# A nanobody against a bacterial DUF1871 family protein

We begin with a glycine. It sits in a loop just past a helix in our target, a bacterial DUF1871 family protein, and with no side chain it leaves its backbone open to a partner.

Here is the target: MSEHLDRAKALQKAIQKILIDEWDPIGVGDIPEAEDEYDSYVPEIYKMLISRKPKHELFEYLWWLETEHMGLTGDRQRTEIFAERLCNLAE

And here is the starting nanobody: QVQLQESGGGLVQAGGSLRLSCAASGRTVSSLTMGWYRQAPGKEREFVATIYRMGFALYADSVKGRFTISRDNAKNTVYLQMNSLKPEDTAVYYCAASLKLDFRDYFKPEGYDYWGQGTQVTVSS

Folding the sequences together gives this model.
Amino acid sequence: MSEHLDRAKALQKAIQKILIDEWDPIGVGDIPEAEDEYDSYVPEIYKMLISRKPKHELFEYLWWLETEHMGLTGDRQRTEIFAERLCNLAE
Amino acid sequence: QVQLQESGGGLVQAGGSLRLSCAASGRTVSSLTMGWYRQAPGKEREFVATIYRMGFALYADSVKGRFTISRDNAKNTVYLQMNSLKPEDTAVYYCAASLKLDFRDYFKPEGYDYWGQGTQVTVSS
Repeated sequence: MSEHLDRAKALQKAIQKILIDEWDPIGVGDIPEAEDEYDSYVPEIYKMLISRKPKHELFEYLWWLETEHMGLTGDRQRTEIFAERLCNLAE
Repeated sequence: QVQLQESGGGLVQAGGSLRLSCAASGRTVSSLTMGWYRQAPGKEREFVATIYRMGFALYADSVKGRFTISRDNAKNTVYLQMNSLKPEDTAVYYCAASLKLDFRDYFKPEGYDYWGQGTQVTVSS
């Protein structure tokens, strides 16, 4: 039990760090009060990874978050990089 | 096609409070990234606060803890509550909006497509 919980927590933590430290499309990763800004996206990303969803579905989710949810112009190449980065966590 | 109208400016004593309003038309405020900028005489417009579509708010260091940006979707209006005002806060305050903001451009005036006419805030010592 504890080992499975530890692995699940580690994956969710890794997702969280990529979102705030690397992806960070609004640019608040250096602001301590904004440290949890992207935490609400972690559960859905985690579910996609453990369900082994293809990279394209992760891309679509990140793209929707950037363009529709946040209202950013978006950069498809950048979004593709982070979709792949996140998918690689589940390997 | 988006119009912005500021109101609520005026003269206030140091330490006082003021609430600015920015009424939007043409689009709902929840579909916009909106912000407040200010410009003192002889200076460039500077970032004050921004609220993103999803409701996350950011503030300039000089106003953190004193100013709060919020929105009322029913009135299609964004507010700037300004507390503990200082003479240094004296400026024309502009409301700004963007349909799509470039990555990490919340603090740049060039990232916003629509601007109001401005409302004067004067803080007397």

Numbering runs sequentially along each chain, without an antibody scheme. Every structure and binding outcome we discuss is a computational prediction, with no measurement behind it.

Our glycine is target Gly71, in the stretch from Thr67 to Thr73. The site also takes in a target loop around Ile26. Each candidate mutates the baseline, meaning the best nanobody so far.

1. L99Y/L101D, in CDR3, is predicted to bind worse. In the baseline, Leu99 grazes target Gly71, while Leu101 forms backbone hydrogen bonds with target Gly71 and Thr73. The candidate has no reliable pose, and we cannot separate the two mutations.

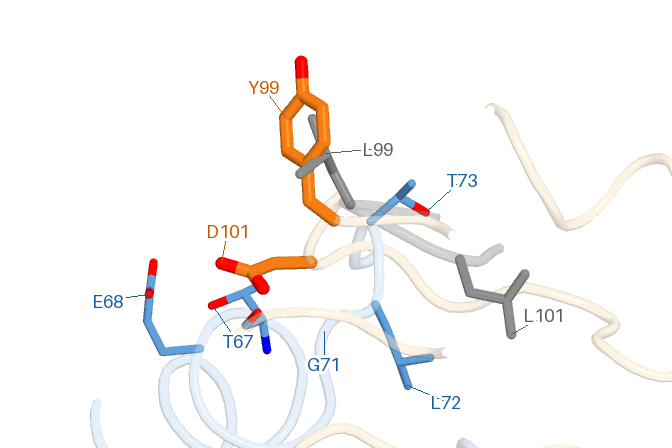
L99Y/L101D overlaid on the baseline pose near target Gly71 and Thr73, with old side chains gray, new ones orange and target residues blue. Here and below, any dashes link polar atoms that lie close in one sampled model; the discussion ignores those that don't recur across predictions.

2. F103P, also in CDR3, underperforms in silico. It removes an aromatic ring that rests against target Pro25 and Arg78. Proline also restricts the backbone, which may not suit this version of the loop, but the pose is too uncertain to tell.

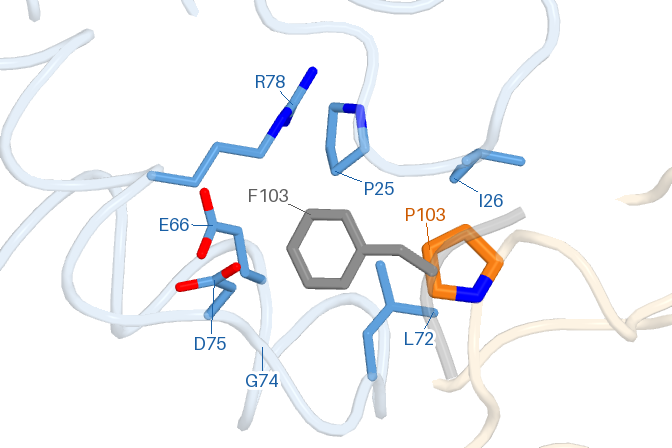
F103P with target Pro25, Ile26 and Arg78.

3. For T33V, in CDR1, the predicted effect is positive. Threonine only brushes target Met70 and Gly71; valine settles against that glycine, as does the nanobody's Lys100 now. Trading a hydroxyl for a methyl probably suits this close, nonpolar contact. We carry Val33 forward.

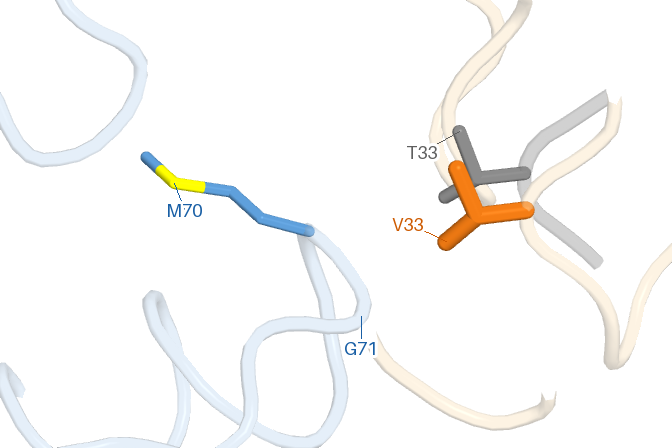
T33V beside target Met70 and Gly71.

4. Y52T, in CDR2, is predicted to bind far worse. Tyrosine lies against target Ile26 and Leu72, linking the two parts of the site. The candidate cannot be placed with confidence, and threonine is plausibly too short and polar for that hydrophobic gap.

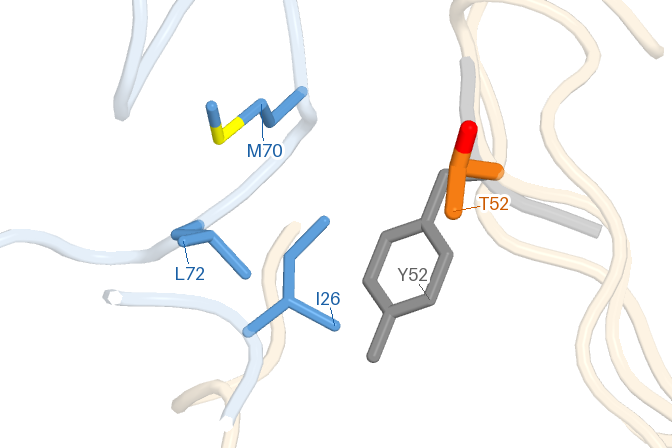
Y52T overlaid on the baseline pose, with target Ile26, Met70 and Leu72.

5. F103P/Y106K, in CDR3, outperforms the baseline in silico by a wide margin. Phe103 by now touches target Pro25, Glu66, Leu72, Gly74 and Arg78, whereas proline rests on target Ile26. Lys106, like the tyrosine, only skims target Ile26 and Gly27. The nanobody even loses the Leu58 contact with target Val28, and hydrogen bonds from Asp102 and Arg104 to target Thr73 and Asp24. These contacts don't explain the gain. Since F103P alone underperforms in candidate 2, proline may depend on Lys106, Val33 or both. Both mutations join the baseline.

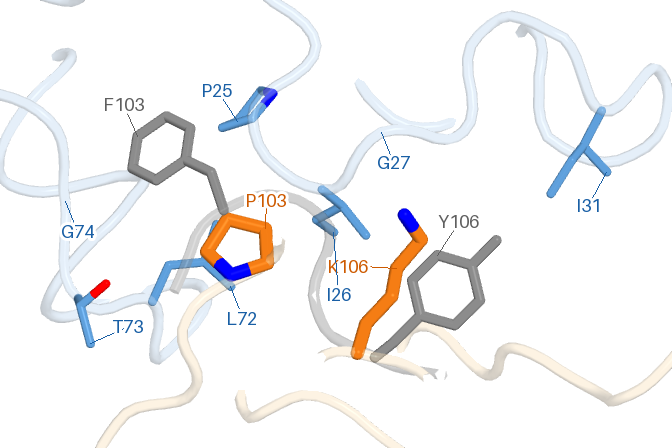
F103P/Y106K with target Pro25, Ile26, Gly27 and Ile31.

6. P103L has a negative predicted effect. Leucine keeps the contact with target Ile26 and adds target Pro25 and Leu72, so lost packing is not the explanation. Touching more of the target need not improve a design.

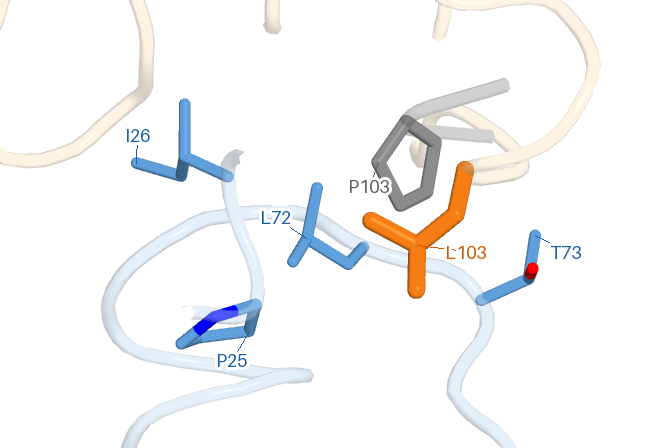
P103L near target Pro25, Ile26 and Leu72.

7. With M54A, in CDR2, the nanobody is predicted to bind much worse. Alanine retains the packing and backbone hydrogen bond with target His69 but cannot reach target Met70, and the nanobody's Pro103 leaves target Ile26. Methionine's long, flexible side chain likely supplies hydrophobic contact that a methyl cannot.

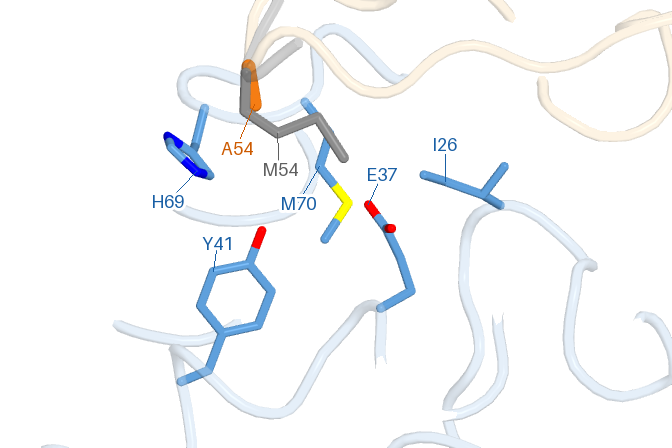
M54A with target Tyr41, His69 and Met70.

8. P103I leaves predicted binding about the same, so proline stays. Isoleucine extends the contact from target Ile26 to Pro25 and Leu72, just as leucine does. Perhaps it fares better than leucine because branching near the backbone restrains the loop, somewhat as proline does.

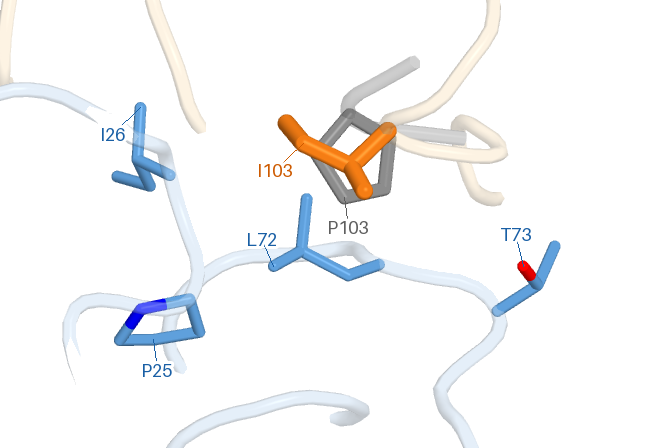
P103I near target Pro25, Ile26 and Leu72.

9. The predicted effect of V33Y is strongly negative. Valine fits against target Gly71, while tyrosine yields no dependable pose. We can infer that there is little room for a ring so near the target's backbone.

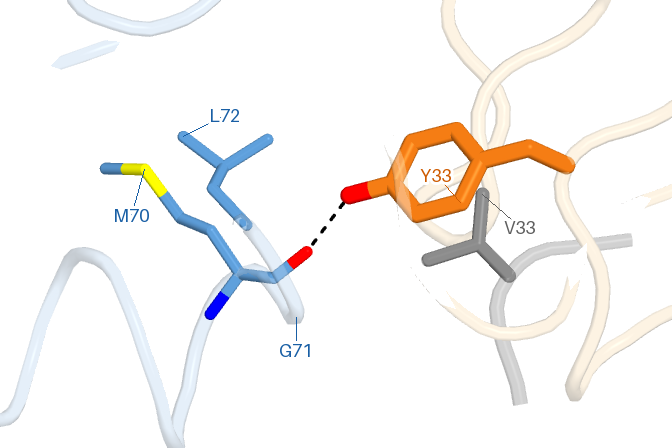
V33Y beside target Met70, Gly71 and Leu72.

10. Y52W underperforms in silico. Tryptophan still meets target Ile26 and Leu72, but its CDR2 neighbours change: Leu58 gains target Val28, and Phe56 loses target Ile26. The larger ring may be crowding Phe56 aside.

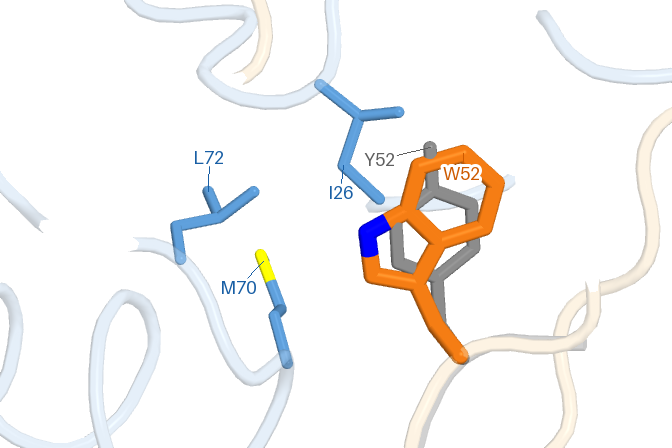
Y52W with target Ile26, Met70 and Leu72.

11. L101S is predicted to bind far worse, and its placement is unreliable. Leu101 bonds to target Gly71 and Thr73 through backbone atoms, which serine also has. Leucine's side chain may therefore help hold CDR3 in the shape that presents those atoms.

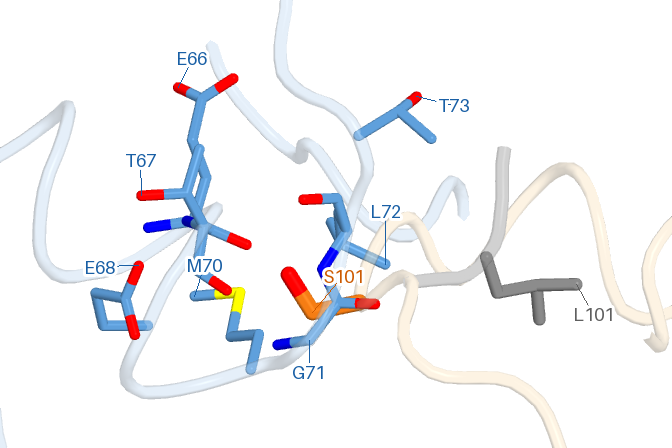
L101S overlaid on the baseline pose, with target Gly71, Leu72 and Thr73.

12. For R53L, in CDR2, the predicted effect is roughly neutral. Leucine gives up arginine's salt bridge and hydrogen bond to target Glu68, but keeps the backbone bond to target Met70 and the packing against Met70 and Gly71. The nanobody's Lys100 gains a hydrogen bond to the backbone of target Thr67. The lost bonds seem dispensable or compensated, and Arg53 stays.

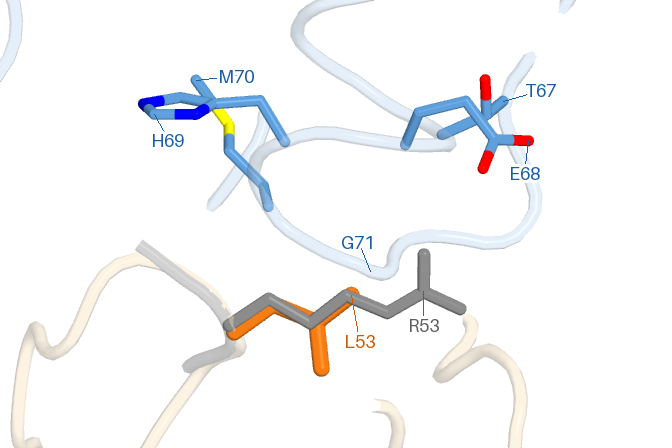
R53L with target Glu68, Met70 and Gly71.

13. K100R, in CDR3, performs on a par with the baseline in silico. Both long, positive side chains lie along target Thr67, Gly71, Leu72 and Thr73 and form a salt bridge with target Glu68. Arginine adds a hydrogen bond to the Thr67 backbone without evident benefit, so we keep lysine.

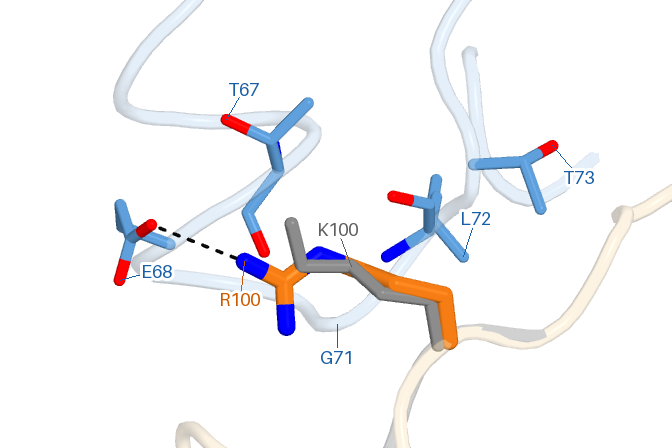
K100R with target Thr67, Glu68 and Thr73.

14. Y52V/F56Y underperforms badly in silico. In the baseline, Tyr52 contacts target Ile26 and Leu72, and Phe56 covers target Ile26, Val28, Ala34 and Glu37. No trustworthy pose emerges for the candidate. Valine may be too short, like threonine, but we cannot exclude harm from the new hydroxyl at 56.

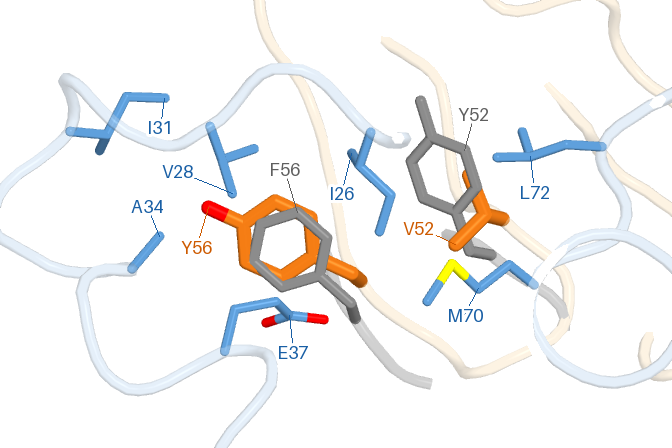
Y52V/F56Y with target Ile26, Val28, Glu37 and Leu72.

15. Y52L is predicted to bind about as well as the baseline. Leucine reaches target Ile26 and Leu72 as tyrosine does, though the nanobody's Pro103 slips off Ile26. This suggests that hydrophobic reach matters more here than an aromatic ring or a hydroxyl. Tyr52 remains.

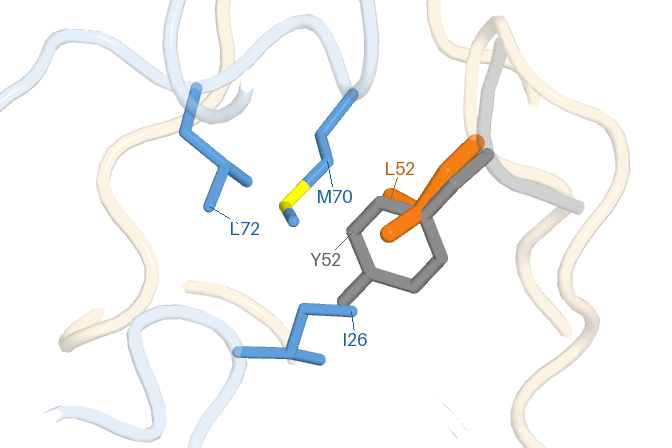
Y52L with target Ile26, Met70 and Leu72.

16. L99K makes little predicted difference and is not kept. Either side chain only grazes target Gly71, so the new charge can probably stay in solvent.

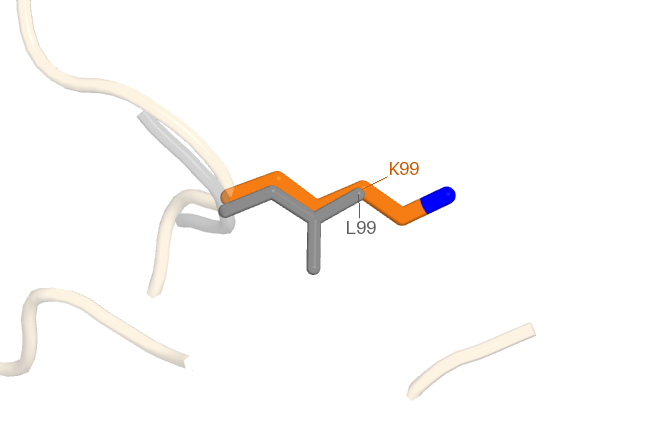
L99K, with no target residue near enough to draw.

17. The predicted effect of K106S is negative. Lysine's light touch on target Ile26 and Gly27 disappears, as does the contact between the nanobody's Pro103 and Ile26. Candidate 15 tolerates that second loss, so lysine's length or charge may matter in a way the contacts don't capture.

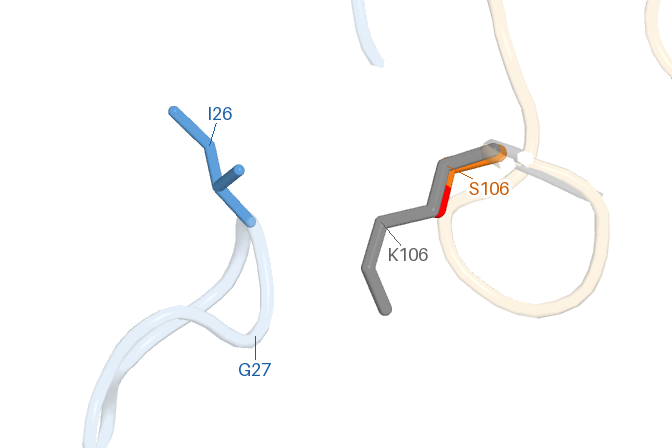
K106S near target Ile26 and Gly27.

18. F56G/K100N is predicted to bind much worse, and no clear pose is found. Glycine removes the ring that covers the patch around target Ile26 and Val28. Asparagine shortens the side chain lying along target Thr67 to Thr73 and removes the charge facing Glu68. Either loss could be responsible, or both.

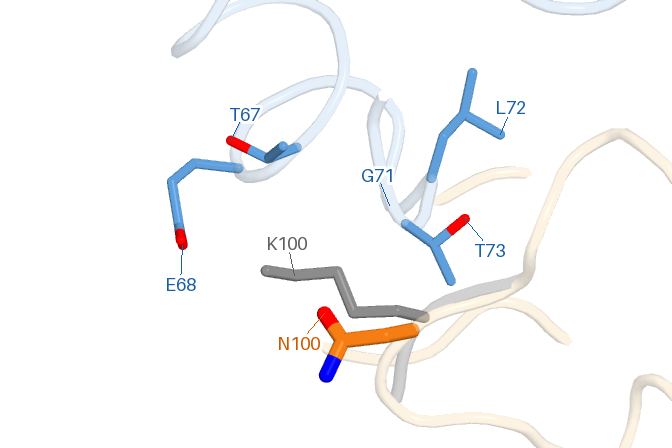
K100N overlaid on the baseline pose, with target Thr67, Glu68 and Thr73.

19. S98V, in CDR3, outperforms the baseline in silico. Neither residue makes lasting contact with the target, and the nanobody's Pro103 moves off target Ile26, so the contacts offer no clear reason. Valine might steady the base of the loop. We keep it.

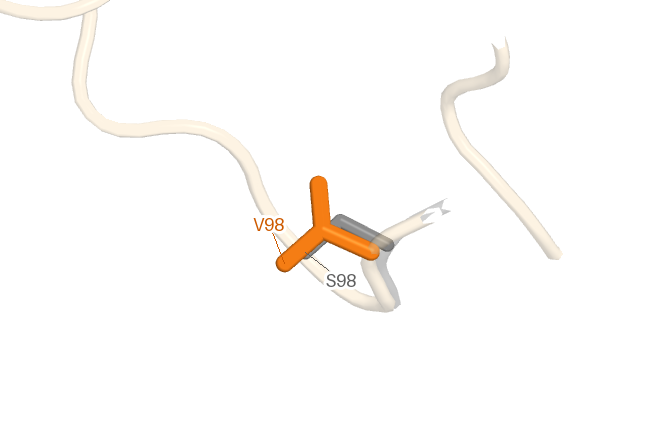
S98V, with no target residue near enough to draw.

Our best design is therefore candidate 19, carrying T33V/S98V/F103P/Y106K. It is predicted to bind far better than the start, with a confidently modelled interface.

Here is its sequence: QVQLQESGGGLVQAGGSLRLSCAASGRTVSSLVMGWYRQAPGKEREFVATIYRMGFALYADSVKGRFTISRDNAKNTVYLQMNSLKPEDTAVYYCAAVLKLDPRDKFKPEGYDYWGQGTQVTVSS

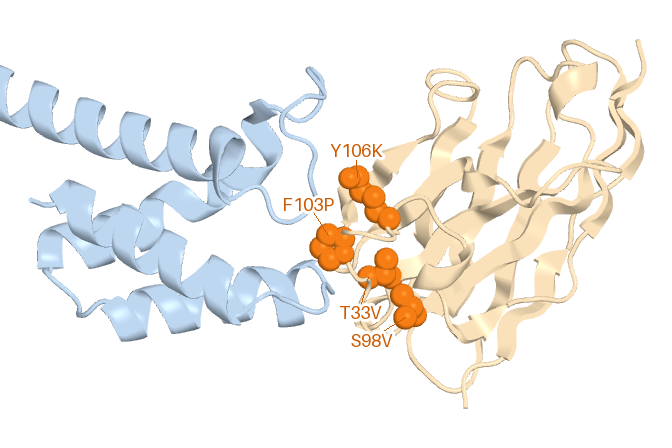
The final complex, with the target pale blue, the nanobody pale orange and side chains that differ from the start as orange spheres.

So what does this target want? The predictions favor a nanobody that pairs with the backbone around target Gly71, using its own backbone at 53, 54 and 101, and surrounds those bonds with hydrophobic contact. That means a compact valine at 33, tyrosine or leucine at 52 to span target Ile26 and Leu72, methionine at 54 and leucine at 101. Phe56 and a long, positive side chain at 100 also carry the modelled interface, although their removal is only tested jointly.

Within CDR3, the predictions favor Val98 and, alongside Lys106, proline or isoleucine at 103. Position 53 accepts arginine or leucine, and 99 accepts leucine or lysine. The predictions weigh against a bulky ring at 33, a short or oversized side chain at 52, alanine at 54, leucine at 103, and serine at 101 or 106.